# A minibinder against a B12-binding domain

A loop histidine, part of the Asp-x-His-x-x-Gly motif typical of cobalamin-binding folds, marks this site on a B12-binding domain-containing protein.

Target sequence: MSEKKIRVLIAKPGLDGHDRGAKVVARALRDAGFEVIYTGLRQTPEQIVEAAVSEDVDAVGLSLLSGAHNYLFPRVIELLKEQEADGILVFGGGVIPEDDIPELKKAGVSEVFTPGTPTAETVKFLQDHCGARDDG

The binder is a helical miniprotein of 89 residues.

Starting sequence: MSEEDREYIRNRLRWFKDAIPQLQRLISAMDPGAEGEKKREFQRMLNEIARLYREKFEPYGGDVEYTSLSDVARVEEMIMSLANDMGVF

Modelled complex:
């Protein structure tokens, strides 16, 4: 139980085909010992939540470069709550206006990483906030 | 032009105006010695984005009626491509 890895789903919702940052973060998390599920491109919020619940992940990371964050983040949060899976941590990144971040956090997003945040900071955030879950 | 198109254009232009300085701050933080070639490359790309923004959107005071959807799509893709090349999550 103490060796149970943190499981993170990394998703790229919407029609955005630009996934370098998502792959870099996924790689950094794998290198740090996380179990990483990368869903691929153009996932709907419904597909993301279905995968997150089915895989029993500890966290979902949303990589958004398109600026559709005000719809996509809250929609994922809402769907997780509907599935009684709101214990799953939601975080994200992208070119997101700083003024929009407080409303996203009010909606339930645990952290929004600004451009240039080192991947080590993302790793540390998840280590600090997810911890290994006991199914006990 | 539909009201839906006008709202989309306004949303995109707001995002462009906010995104350009965010990417500039990231480029400005790059090490000019160790990362000098990449820094110059990214700066050239952002300068072109900023030039197109000024050329295509500012001459008409940001008037939605004179804003081309294809110009919006072009600048959006350039911003997304630059952010991707820089590894923005």
């Amino acid at each position: 139980m103490s060796e149970k890895k943190i499981r993170v789903l990394i998703a790229k919702p919407g029609l955005d085909g630009h996934d370098r940052g998502a792959k870099v973060v996924a790689r950094a998390l794998r290198d740090a010992g996380f179990e990483v599920i990368y869903t691929g491109l153009r996932q709907t919020p419904e597909q993301i939540v279905e995968a997150a619940v089915s895989e029993d992940v500890d966290a979902v990371g949303l990589s958004l470069l398109s600026g559709a964050h005000n719809y996509l983040f809250p929609r994922v949060i809402e769907l997780l709550k509907e599935q009684e899976a709101d214990g799953i941590l939601v975080f994200g990144g992208g070119v997101i206006p700083e003024d929009d971040i407080p409303e996203l956090k009010k909606a339930g997003v645990s952290e929004v990483f600004t451009p240039g945040t080192p991947t080590a900071e993302t790793v540390k955030f998840l280590q600090d906030h997810c911890g290994a879950r006991d199914d006990g | 032009m539909s009201e839906e198109d006008r709202e989309y254009i306004r949303n995109r232009l707001r995002w462009f105006k906010d995104a350009i300085p965010q990417l500039q701050r990231l480029i400005s933080a790059m090490d000019p010695g160790a990362e000098g070639e990449k820094k110059r490359e990214f700066q050239r790309m952002l300068n072109e984005i900023a030039r197109l923004y000024r050329e295509k959107f500012e001459p008409y005071g940001g008037d939605v009626e004179y804003t081309s959807l294809s110009d919006v799509a072009r600048v959006e893709e350039m911003i997304m491509s630059l952010a991707n090349d820089m590894g923005v999550f």

All structures and outcomes here come from computed predictions, not from measurement. Each design makes one swap in the template, meaning the best binder so far, and is judged against it.

## The tail and its pocket

With p.Phe89Tyr, at the binder's C-terminus, the modelled interface deteriorates. Phe89 sits in a largely nonpolar pocket that includes target Ile10, Ala22, Val25 and Phe91, and its backbone hydrogen-bonds to target Ser63. The tyrosine cannot be placed reliably, so a poor fit for its hydroxyl is only an inference.

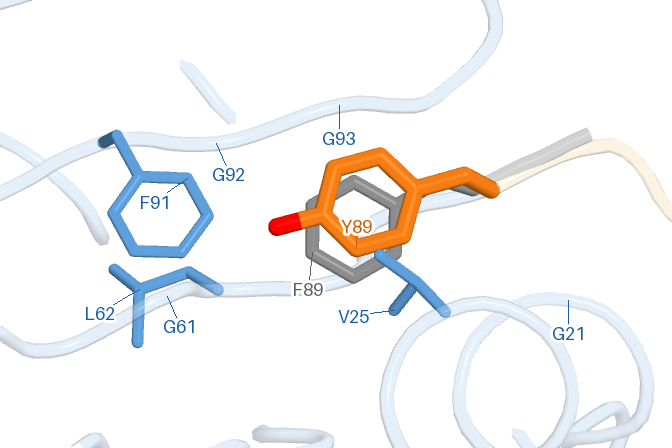
The p.Phe89Tyr swap, with the old side chain gray, the new one orange and target residues, including Val25, Gly61 and Phe91, blue. Only one of the repeated predictions is pictured each time, with dashes for its possible hydrogen bonds; the text follows the consensus of the predictions, so the two can differ.

Next door, p.Val88Ile leaves the modelled interface essentially unchanged. Valine rests against target Leu65, Gly94 and Pro115. The larger isoleucine keeps those contacts and also reaches target Val95, without evident benefit. Val88 stays.

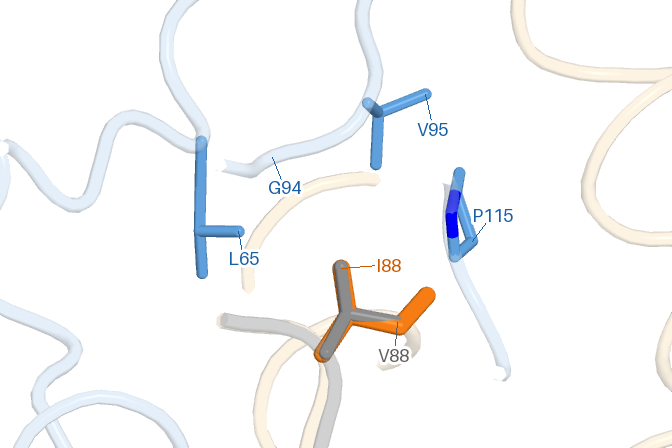
The p.Val88Ile swap beside target Leu65, Gly94, Val95 and Pro115.

## The helices and the target's Leu65–Gly67 loop

The modelled interface improves greatly with p.Glu76Gln in helix 3. Glutamate only grazes target Ser66, whereas glutamine hydrogen-bonds to its backbone, and binder Arg12 gains a bond to the backbone of target Gly67. An amide can donate a hydrogen bond where a carboxylate cannot, which may explain the gain. This design becomes the template.

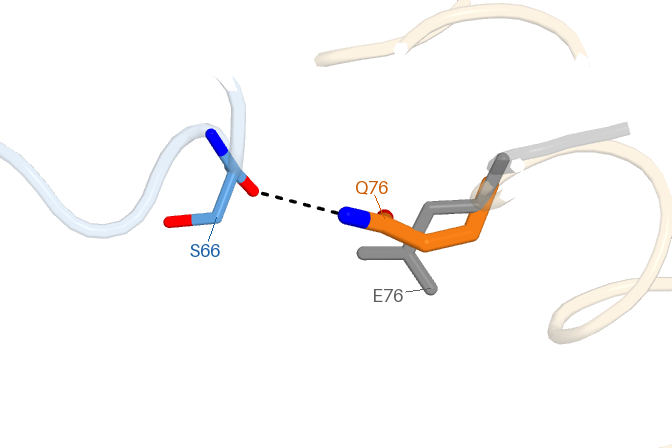
The p.Glu76Gln swap beside target Ser66.

In helix 2, p.Tyr53Phe makes no appreciable difference to the modelled interface. Neither ring keeps a consistent contact with the target, so the hydroxyl has no partner there to lose. The template retains Tyr53.

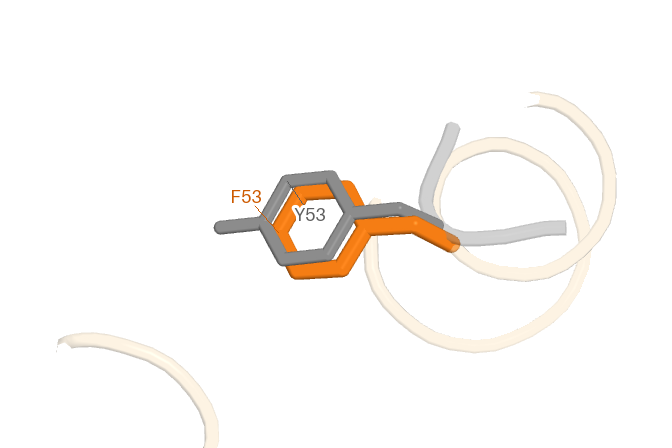
The p.Tyr53Phe swap, with no target residue near enough to draw.

When helix 3 carries p.Ala83Glu, the modelled interface deteriorates. Glutamate keeps alanine's contact with target Leu65 and adds packing and a backbone hydrogen bond at target Val95. Other contacts shift, however: binder Trp15 no longer packs against that valine, and binder Arg25 loses its salt bridge to target Glu98. The long, charged side chain seems to cost its neighbours more than it adds.

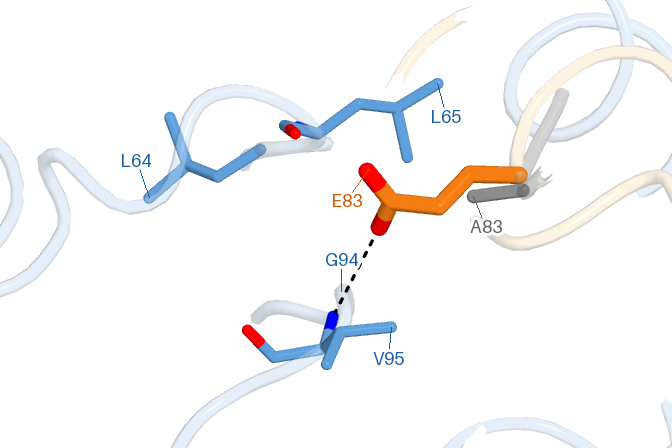
The p.Ala83Glu swap among target Leu64, Leu65, Gly94 and Val95.

In helix 1, p.Arg12Gln improves the modelled interface and joins the template. Arginine bonds to the backbones of target Ser66 and Gly67, while glutamine keeps only the Ser66 bond. Binder Asp18 also comes close to the like-charged target Asp100. These contacts do not account for the gain.

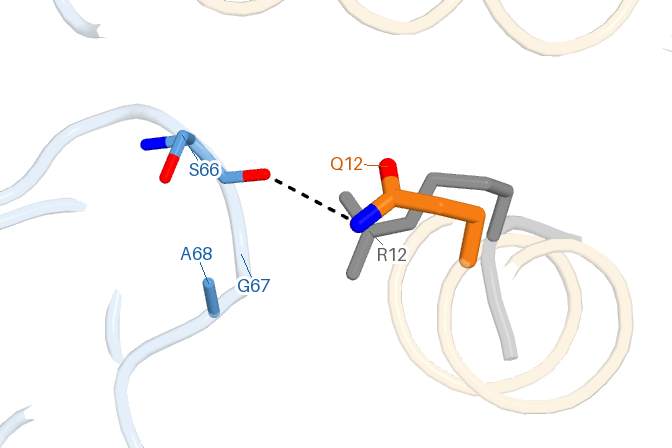
The p.Arg12Gln swap near target Ser66, Gly67 and Ala68.

## The nonpolar contacts and their borders

With p.Trp15Tyr in helix 1, the modelled interface deteriorates sharply. Tryptophan spans two target loops, lying against Leu65, Ser66 and Gly67 in one and Val95 and Pro97 in the other, and bonds to the Val95 backbone. Tyrosine keeps that bond, adds one to the target's Leu65 backbone and reaches target His69, but gives up the packing against Leu65 and Ser66. The broad indole surface probably matters more than an extra polar contact.

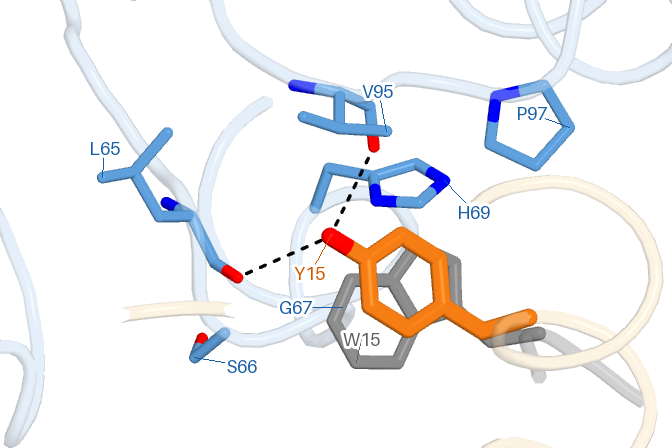
The p.Trp15Tyr swap with target Leu65, Ser66, Gly67, His69, Val95 and Pro97.

At the tail, p.Phe89Leu makes the modelled interface deteriorate severely. The backbone bond to target Ser63 survives, but leucine loses the ring's contacts with target Ala22 and the Phe91–Gly93 strand, lying instead against target Gly21, Val25 and Thr119. Hydrophobicity alone appears insufficient for this pocket.

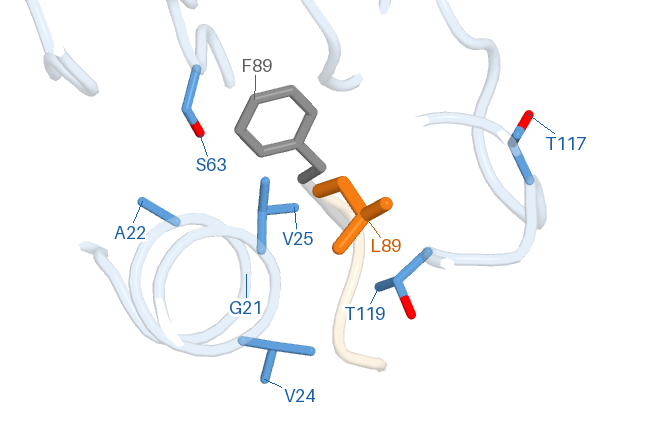
The p.Phe89Leu swap near target Gly21, Ala22, Val25, Ser63 and Thr119.

The design with p.Leu26Ala, in helix 1, improves the modelled interface and is carried forward. Both side chains touch target Pro115. With alanine, binder Leu23 also reaches target Val95 and Pro115, and binder Gln22 bonds to target Glu98. Less bulk may let this stretch of helix settle against the target.

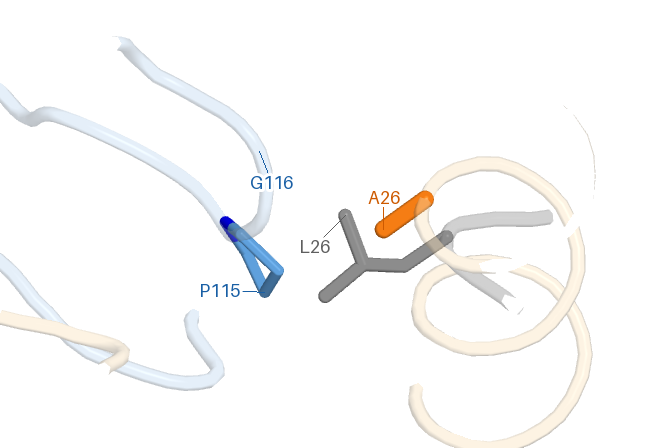
The p.Leu26Ala swap beside target Pro115 and Gly116.

The modelled interface holds steady under p.Ser81Glu in helix 3. Serine and glutamate both merely brush the target's motif histidine, His18, so the added charge finds no firm partner. Ser81 is kept.

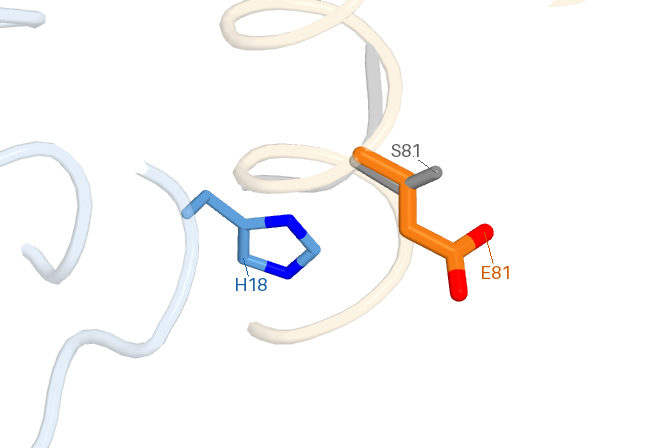
The p.Ser81Glu swap beside target His18.

In helix 1, p.Gln22Leu leaves the modelled interface about level. Glutamine hydrogen-bonds to target Glu98 and the backbone of target Ile96. Leucine trades those bonds for packing against target Val95 and Ile96, while binder Arg14 loses its salt bridge to target Asp100. Gains and losses plausibly cancel, and Gln22 remains.

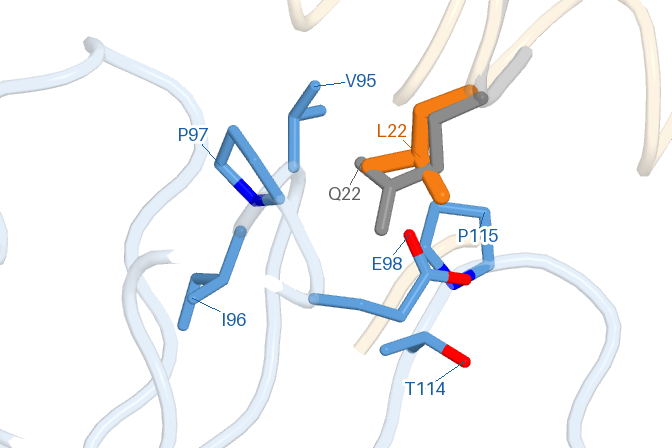
The p.Gln22Leu swap with target Val95, Ile96, Glu98 and Pro115.

## Helix 3 and the C-terminus

On the current template, p.Phe89Tyr causes the modelled interface to deteriorate greatly. Tyrosine keeps the backbone bond to target Ser63 and still lies along target Phe91–Gly93. It gains target Gly21 but loses Ile10, Ala22 and Gly61, suggesting that the hydroxyl keeps the ring from seating fully.

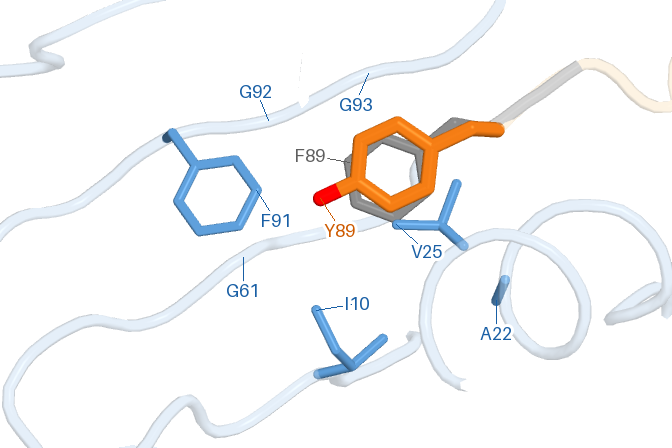
The p.Phe89Tyr swap among target Ile10, Ala22, Val25, Gly61 and Phe91.

Little changes in the modelled interface with p.Met80Ser in helix 3. Methionine lies against target Leu65 and Ser66. Serine still touches Leu65 and bonds to its backbone, but binder Gln76 loses its bond to target Ser66, perhaps offsetting the new one. The template keeps Met80.

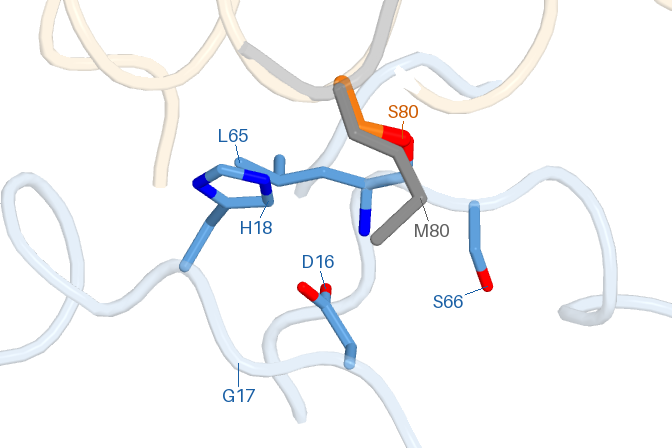
The p.Met80Ser swap near target Asp16, His18, Leu65 and Ser66.

Under p.Gln76Asn, the modelled interface deteriorates. The shorter amide still bonds to the backbone of target Ser66, but binder Asn11 loses its bond to target Gly67, and binder Arg14 its salt bridge to target Asp100. Reaching the same partner with less length may shift the binder at the expense of helix 1.

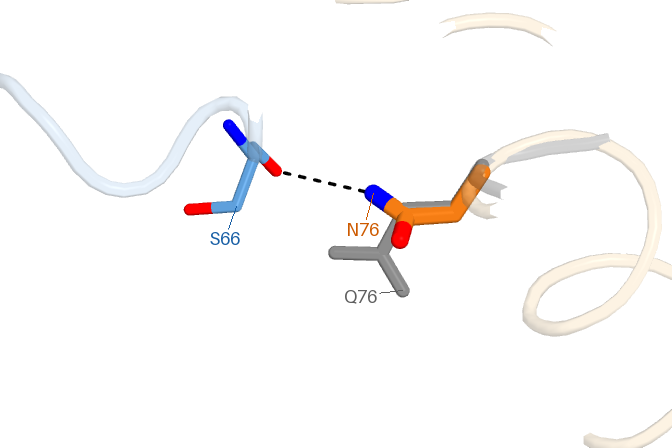
The p.Gln76Asn swap beside target Ser66.

The modelled interface deteriorates steeply with p.Phe89Ala. Alanine preserves the backbone bond to target Ser63 but packs only against target Gly21, presumably leaving the pocket empty. Farther away, binder Gln22 loses its bond to target Glu98, and binder Leu23 its contact with target Val95.

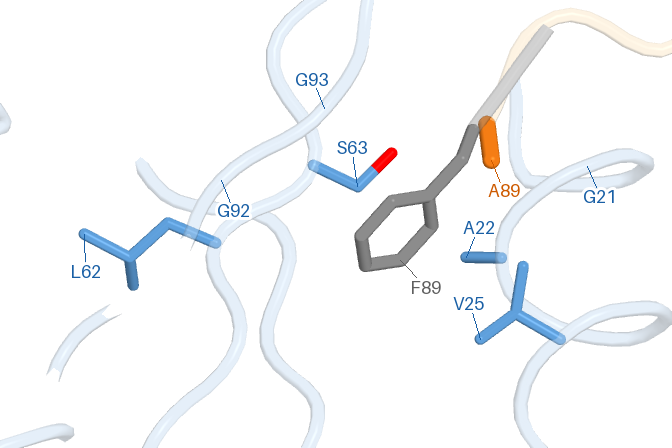
The p.Phe89Ala swap with target Gly21, Ala22, Val25 and Ser63.

With p.Gln76Met, the modelled interface deteriorates. Methionine has a reach similar to glutamine's but no amide, and it only skims target Ser66. Binder Leu23 also loses contact with target Val95. Taken with the glutamate and asparagine variants, this suggests that position 76 needs both length and a hydrogen-bond donor.

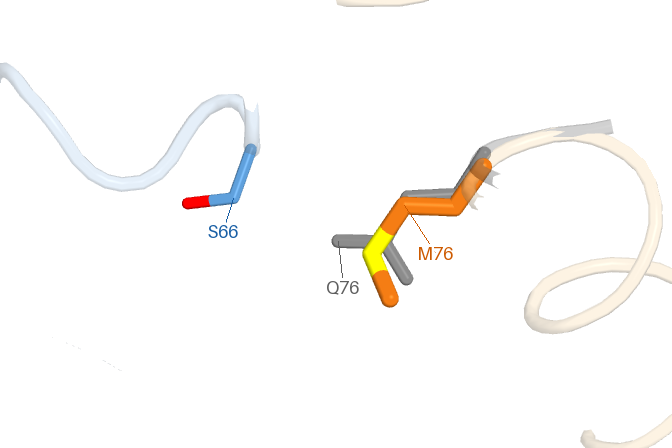
The p.Gln76Met swap beside target Ser66.

## The whole interface

The best design is p.Arg12Gln/p.Leu26Ala/p.Glu76Gln. Its modelled interface improves greatly on the starting one and is predicted with confidence.

Final sequence: MSEEDREYIRNQLRWFKDAIPQLQRAISAMDPGAEGEKKREFQRMLNEIARLYREKFEPYGGDVEYTSLSDVARVQEMIMSLANDMGVF

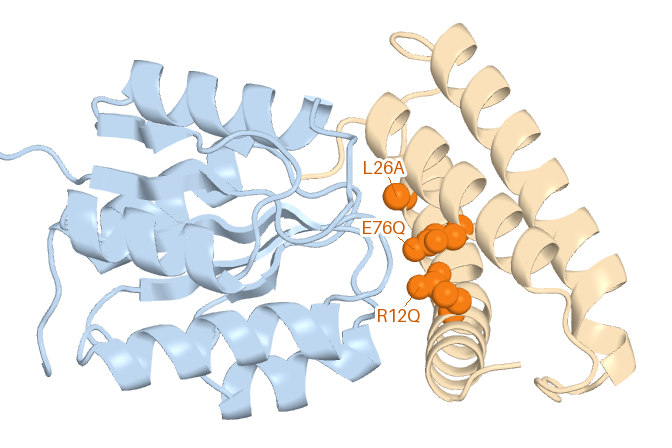
The final complex, with the target pale blue, the binder pale orange and the side chains changed by p.Arg12Gln/p.Leu26Ala/p.Glu76Gln as orange spheres.

The predictions favor two aromatic anchors on the binder: Phe89 in the pocket formed around target Ile10, Val25 and Phe91, and Trp15 across the target's Leu65 and Val95 loops. They also favor glutamine at binder positions 76 and 12, each bonding to the backbone of target Ser66, and alanine over the larger residues tried at 26 and 83. Binder Glu77, Asn84 and Asp85 meet the target's His18–Arg20 stretch, although no swap tests their importance.

Binder positions 22, 53, 80, 81 and 88 each tolerate the one alternative tried. The predictions argue against shrinking or hydroxylating Phe89, replacing Trp15 with tyrosine, shortening Gln76 or removing its amide, and placing glutamate at 83, even where such a swap offers a new hydrogen bond.